The starting design is a 67-residue minibinder whose two helices lie against a largely helical face of the target, an Hpt domain-containing protein from Paracoccaceae.

Target sequence: MGLDAFQEVVDLFFIEVEEALEALMHGPGLEAQLHFLKGAALNLGFTEFAALCQSGETMAAAGRPREVRLHLIRAAYGTARDHFLAEWEWRLAA

Starting design: SETIAEKLRRLFREQREAAAEIAELAERRANDPDSPEIEAEIRENKRRYRELEQEFAEALEILKEQQ

A model of the two together, with the target as the first chain:
């Protein structure tokens, strides 16, 4: 009952975040892209992913968007998602 | 009358809308870099986004407790 609603919210987040990660690029929109990703990360408690997004947002805002290491941000998301899904499967098995 | 799941979806949609506004303002800033009005609008949208983050986190804890 509540599991179905929670699953729907989580699925929405993964779709939206993965679309945003695919669209990441160095350029004038990078600050806004990373701000969105940071907030989505915090919504699910992906704190390491959020910290990289925050660092990148700060760097882009300071006029240094080309210094943001996008591959590390994408990798941090993948790690966080894998851990989240493994933990969730454990919770559903209980 | 809004369920917790409906509230979470609404808050996330509002976050997307605030982020979209920040993206539009950032494009305008690139074309008008000395506008204090544009900077103020970006700051306001970022503040709104942070408020939505906190509301989302509180609602999510409630939903998790229903598990």

Every structure and binding effect described here is computed, and none is measured. On the binder's first helix, F12 sits among target L12, F13, E16, F36 and A40, while R16 lies against target F36 and forms a salt bridge with target E16. From the second helix, Y49 meets target H35, F36 and G39, and F56 rests on target N43. Each design is compared with the parent, the best design so far. Residues belong to the binder unless marked as the target's.

Q15->H with I22->R ranks worse than the parent. Both sit on the first helix, where Q15 hydrogen-bonds to target N43 and I22 fits against target A32 and H35. The variant cannot be placed reliably, so its contacts are unknown. Histidine may miss the glutamine's hydrogen bond, or a long, charged arginine may fit poorly in the isoleucine's place.

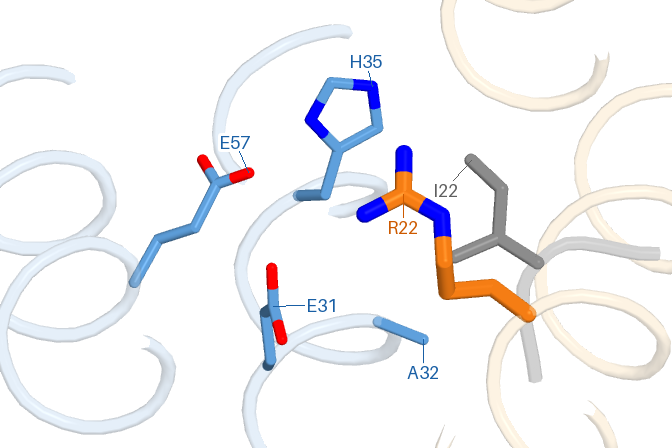
I22->R near target E31, A32, H35 and E57, with the old side chain gray, the new one orange and target residues blue. Dashes in these pictures mark polar contacts in a single prediction; only those that persist from model to model count as bonds in the text.

Pairing F12->L with L60->I gives worse predicted binding. The first substitution removes an aromatic ring from the patch around target F13 and F36, and the second moves the branch point of a side chain that touches target F6. Both keep the chemistry hydrophobic, which suggests a problem of shape, but there is no dependable complex in which to locate it.

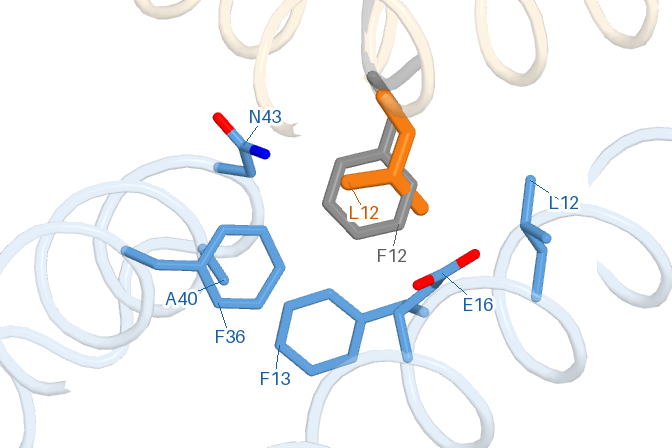
F12->L among target L12, F13, E16, F36 and A40.

A design with R16->Q, K46->L and Y49->L ranks worse. It gives up the charges that pair R16 with target E16 and K46 with target E31 and E57, along with the tyrosine that hydrogen-bonds to the backbone of target F36. Its placement is uncertain, and the combined loss of polar partners is a plausible cause.

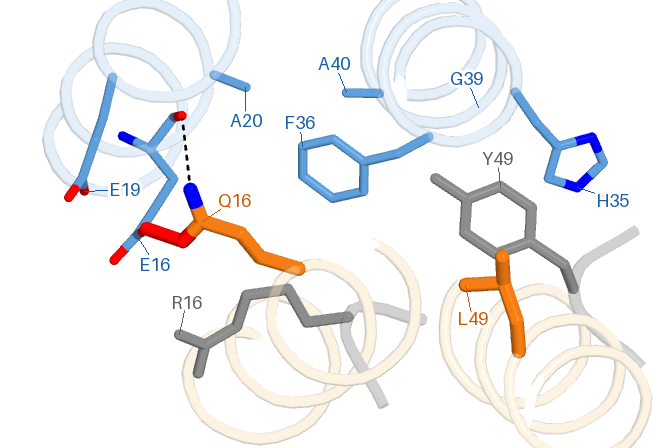
R16->Q and Y49->L with target E16, E19, H35, F36 and G39.

With F12->L and Q67->L, the ranking is about the same, and the parent stays. Binder L12 keeps only the contact with target L12, and R16 leaves target F36. At the binder's tip, L67 trades hydrogen bonds to the backbone of target G2 and L3 for packing against target G2, L3, F6 and W88. That wider nonpolar contact may offset the losses.

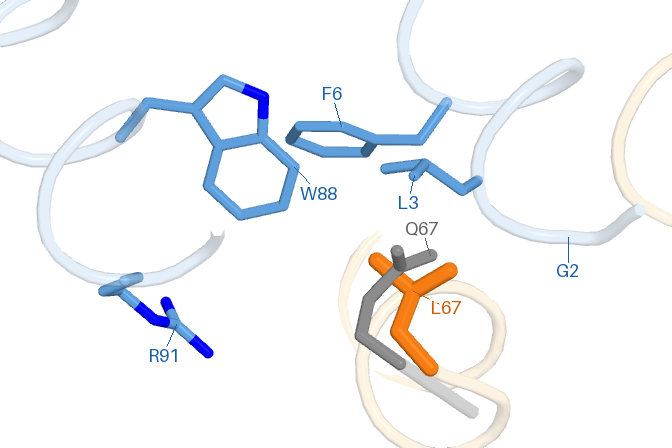
Q67->L beside target G2, L3, F6 and W88.

A5->D together with E53->N is predicted to bind worse. In the parent, binder A5 only grazes target A5 and V9, while E53 on the second helix leans on target L42. An aspartate at position 5 could be repelled by nearby target E8, though the variant has no trustworthy pose to confirm this.

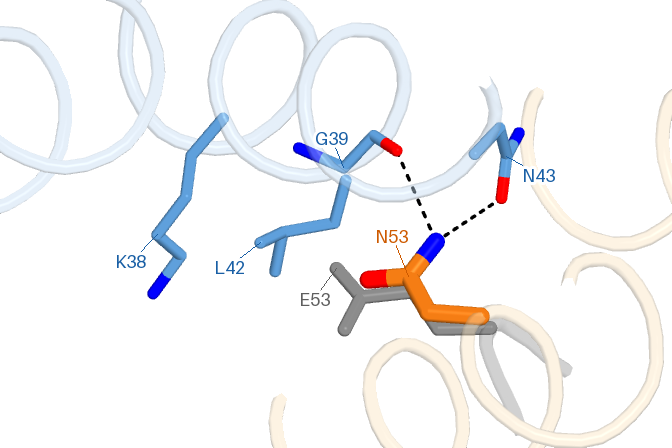
E53->N near target K38, G39, L42 and N43.

Combining A5->F, A26->D and E53->D leaves the ranking essentially unchanged, and none is kept. F5 covers target A5, E8 and V9, D26 meets target P28, and the shorter D53 loses target L42. The binder shifts, gaining contacts such as R13 with target E16 but losing others, including the hydrogen bond from Q15 to target N43. Gains and losses appear to cancel.

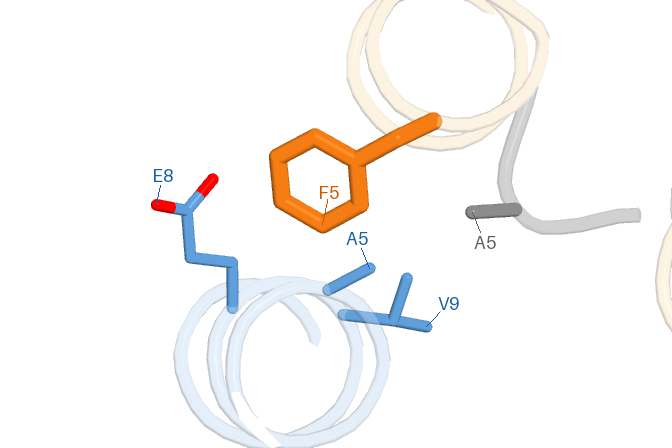
Binder A5->F beside target A5, E8 and V9.

The design carrying F12->Y, R16->K and Y49->L ranks worse. All three original residues touch target F36. The substitutions add a hydroxyl to a mostly nonpolar patch, replace arginine's flat charged group with a compact amine, and remove the ring at position 49. Disturbed packing around target F36 is a reasonable guess, although the new arrangement is unresolved.

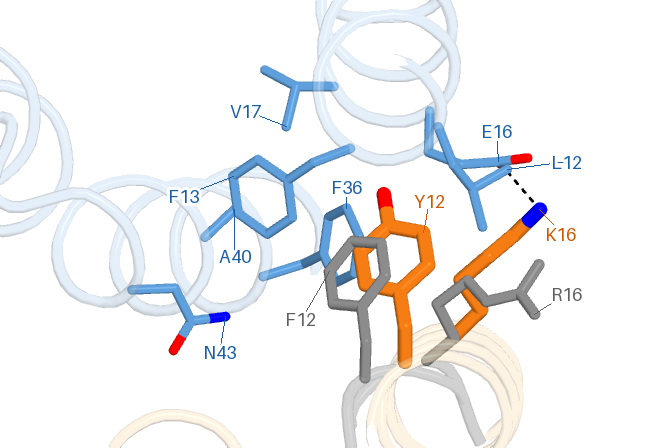
F12->Y and R16->K with target L12, F13, E16 and F36.

A19->S with K64->S ranks about level with the parent, which is retained. Serine is small enough to keep alanine's contact with target F36. K64 only brushes target F6, so there seems little to lose when S64 falls out of reach. Q67 also drops its hydrogen bond to the backbone of target G2, at no evident cost.

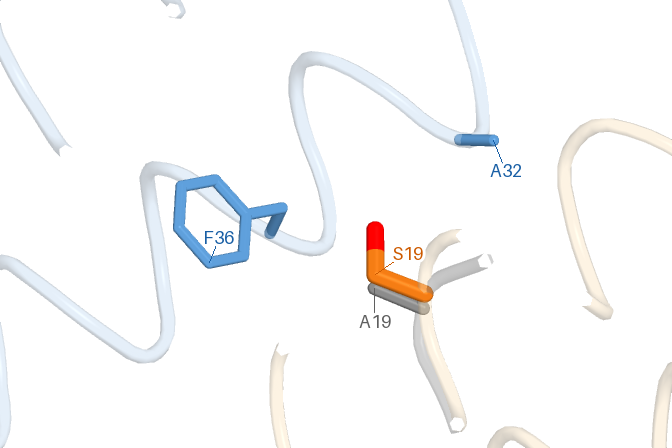
A19->S next to target A32 and F36.

Predicted binding is worse with A5->E, F12->R and F56->L. The design puts an acid near target E8, introduces a charge where F12 meets target F13 and F36, and takes the ring away from target N43. It has no convincing pose. Burying arginine among hydrophobic residues is probably costly, but that effect is not isolated.

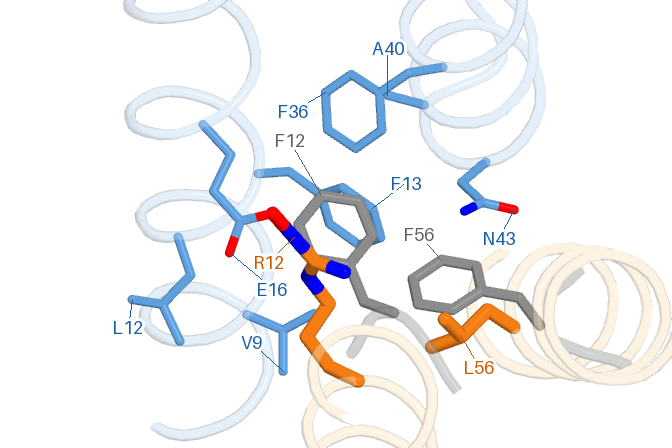
F12->R and F56->L with target F13, E16, F36 and N43.

R9->K with F56->K ranks far better and becomes the parent. R9 had formed a salt bridge with target E8, whereas K9 lies along target L12. K56 hydrogen-bonds to target N43, whose polar amide may suit an amine better than a phenyl ring. The binder also shifts: Q15 moves from target N43 to target F36, R13 reaches target E16, and R16 reaches target E19, while I22 leaves target H35 and R29 loses its salt bridge to target E31. Either substitution, or the new seating they produce together, could account for the gain.

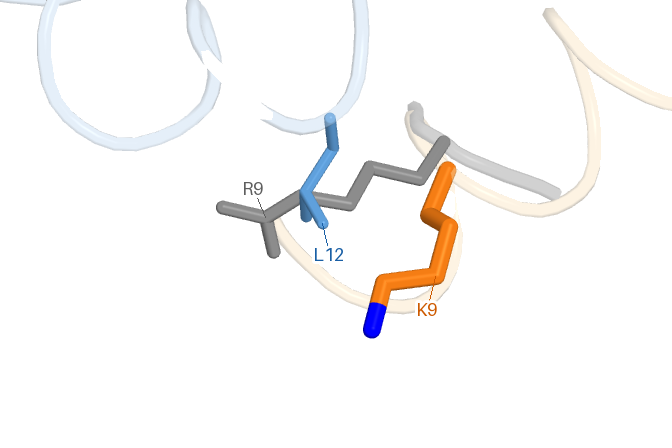
R9->K beside target L12, with the old binder laid onto the new pose.

On this parent, Q15->M with R16->L ranks far worse. Both original residues touch target F36, and R16 also spans target E16, E19 and A20, with a salt bridge to target E16. No reliable complex emerges. Leucine cannot answer that acidic stretch with a charge, which may explain the drop, though methionine could contribute.

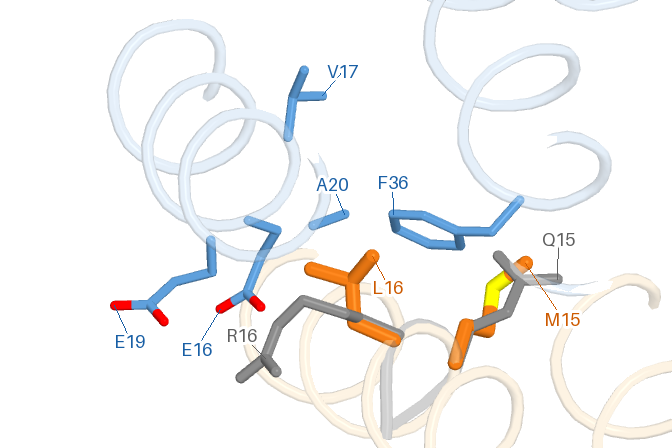
R16->L and Q15->M near target E16, E19, A20 and F36, with the variant laid onto the earlier design's pose.

K9->A plus A30->K is predicted to bind far worse. A9 still touches target L12, while K30 only skims target P28, a loop residue that A30 sat against. These modest contact changes do not explain so large a fall. Lost reach and charge at position 9, or added bulk at position 30, remain possibilities.

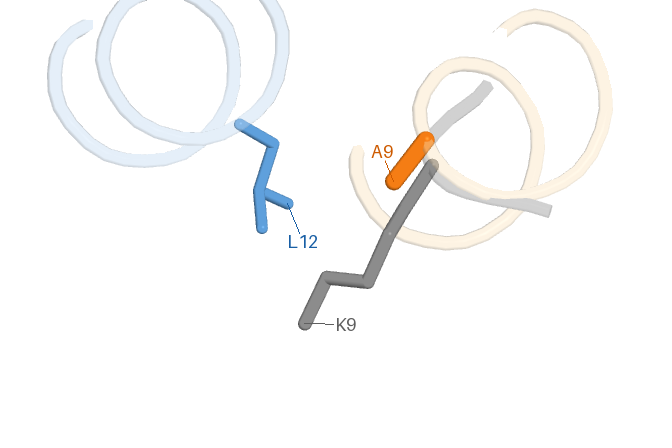
K9->A beside target L12.

Introducing F12->L, E14->Q and E53->D makes the design rank far worse. In the parent, F12 contacts target F13 and E16, but neither glutamate has a lasting target contact. The variant's position is uncertain, and the contacts offer little explanation. Aspartate favors helices less than glutamate does, which might compound the loss of the ring.

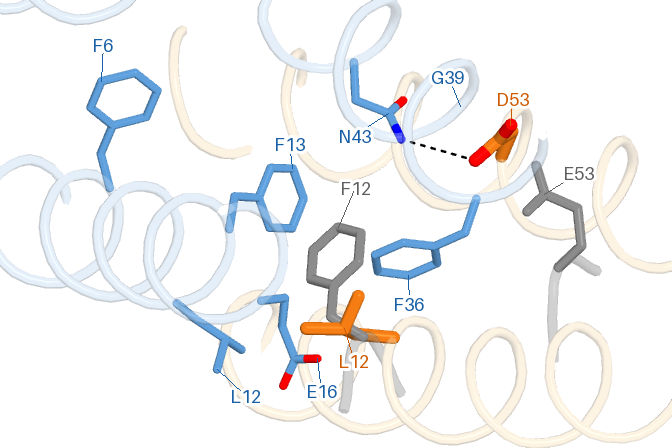
F12->L and E53->D with target F13, E16, F36, G39 and N43.

F12->L, A23->E and A26->M together rank far worse. Besides changing the side chain against target F13 and E16, they enlarge two alanines facing a target turn, A23 at target G29 and A26 at target P28. Longer side chains may crowd this close approach, although no credible pose is available to show it.

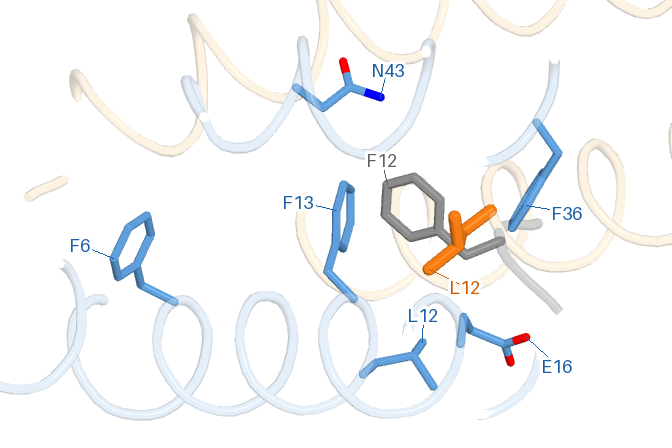
F12->L among target L12, F13, E16 and F36.

For K9->F with A23->N, predicted binding is far worse. A rigid, uncharged ring replaces the flexible lysine on target L12, and a polar amide replaces the methyl group against target G29. The binder finds no well-defined placement. A need for lysine at position 9 or for a small residue at position 23 would each fit.

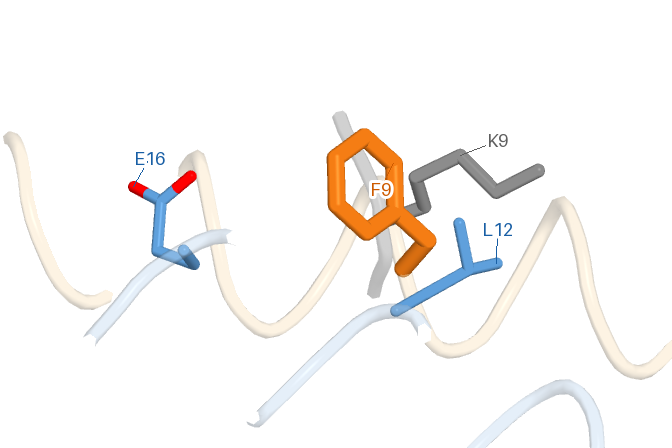
K9->F near target L12 and E16.

R13->Y with E27->W ranks worse. Y13 keeps the contact with target E16 but has no positive charge to complement it. W27 extends from target P28 to target G27, while on the other helix K56 loses its hydrogen bond to target N43. The added loop contact seems not to repay the polar losses.

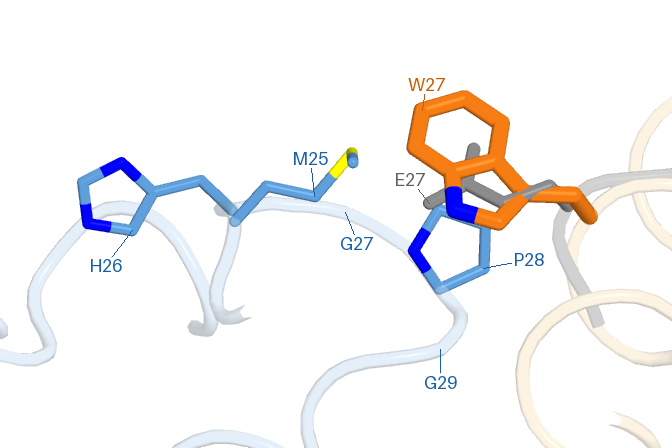
E27->W beside target H26, G27, P28 and G29.

The combination K9->L, F12->E and E27->V is predicted to bind far worse. It changes the residues on target L12, on target F13 and E16, and on target P28, respectively, and the new contacts cannot be assigned. Glutamate at position 12 is a likely liability, since it would face both an aromatic ring and another acid.

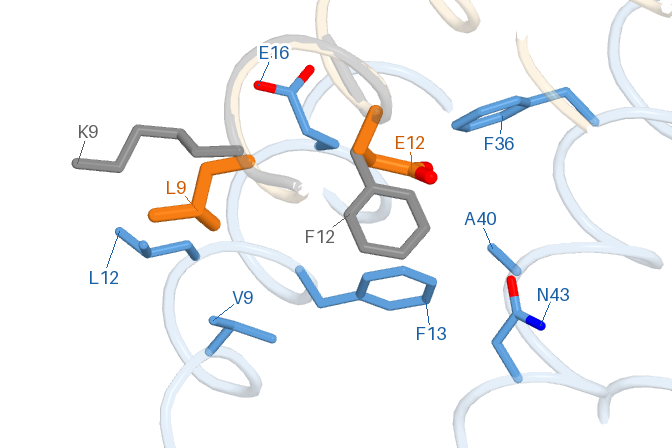
F12->E and K9->L near target L12, F13, E16 and F36, with the variant laid onto the earlier design's pose.

With F12->L, E27->I and S35->N, the design ranks far better, and all three pass into the parent. Binder L12 keeps target F13 and E16 and adds target F36. I27 stays on target P28, offering the proline ring a nonpolar partner in place of an acid. Position 35, in the binder's loop, has no stable target contact before or after. Since F12->L also appears in designs that rank level or worse, its value seems to depend on the accompanying residues, and no single substitution can take the credit.

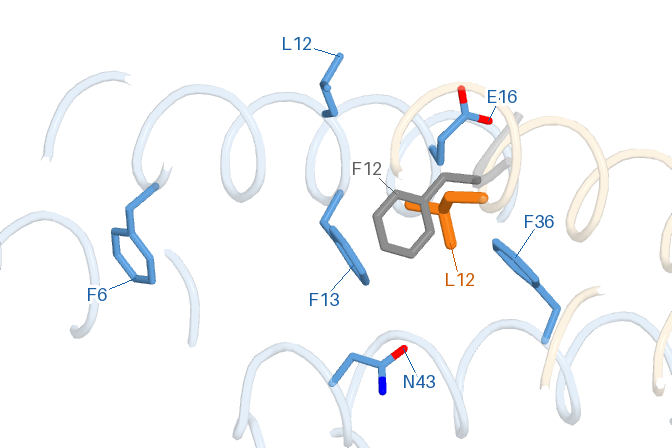
F12->L with target L12, F13, E16 and F36.

A23->E, I27->Y and A57->G give a design that ranks far worse. E23 keeps target G29 and adds a hydrogen bond to target Q33, Y27 remains on target P28, and position 57 stays clear of the target. Other contacts rearrange: K9 gains a salt bridge with target E8, for example, while Q15 leaves target F36 and L63 leaves target M1. The contacts alone do not explain the drop. Glycine may destabilize the second helix, or the larger residues may strain the fit at the target's turn.

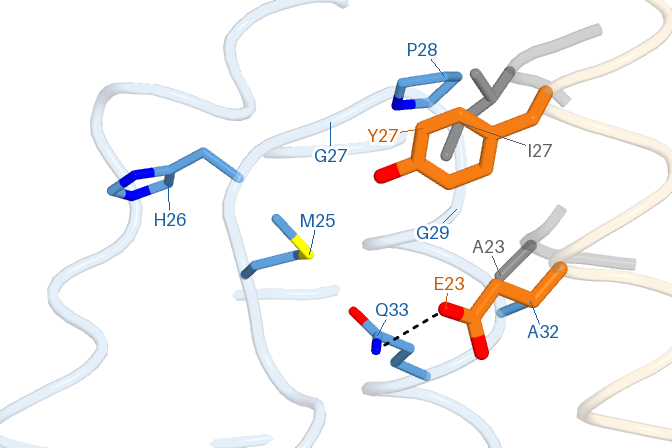
A23->E and I27->Y near target P28, G29, A32 and Q33.

The best design overall carries R9->K, F12->L, E27->I, S35->N and F56->K. It ranks far better than the start, and its interface is predicted with confidence.

Final design: SETIAEKLKRLLREQREAAAEIAELAIRRANDPDNPEIEAEIRENKRRYRELEQEKAEALEILKEQQ

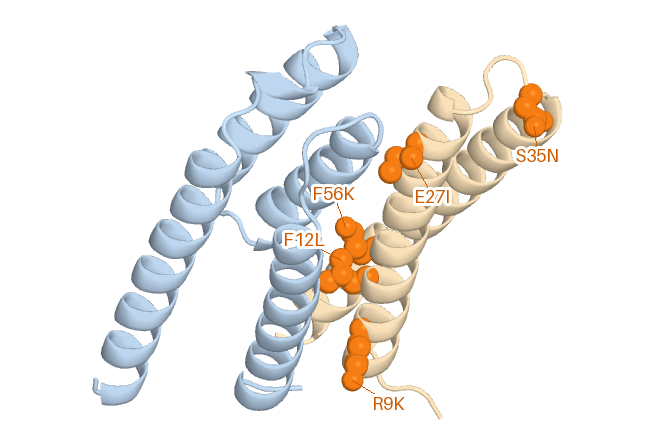
The final complex, with the target pale blue, the binder pale orange and side chains that differ from the start as orange spheres.

The predictions favor a binder whose first helix covers the target's hydrophobic patch and brings positive charge to its acidic edge. That means a nonpolar residue at position 12 against target F13 and F36, leucine in the best setting, with R13 and R16 beside target E16 and lysine at position 9 along target L12. At the turn formed by target P28 and G29, the favored combination is small residues at positions 23 and 26 with isoleucine at 27. On the second helix, it is Y49 against target H35 and F36, a hydrogen-bond donor such as K56 for target N43, and leucines at 60 and 63 for further packing.

The predictions disfavor designs that put a charge at position 12, replace R16, Y49 or K9, enlarge A23, or place a large aromatic at 27, although each of these is seen only alongside other substitutions. Extra contacts do not by themselves improve predicted binding, which appears to depend on how both helices sit together on the target.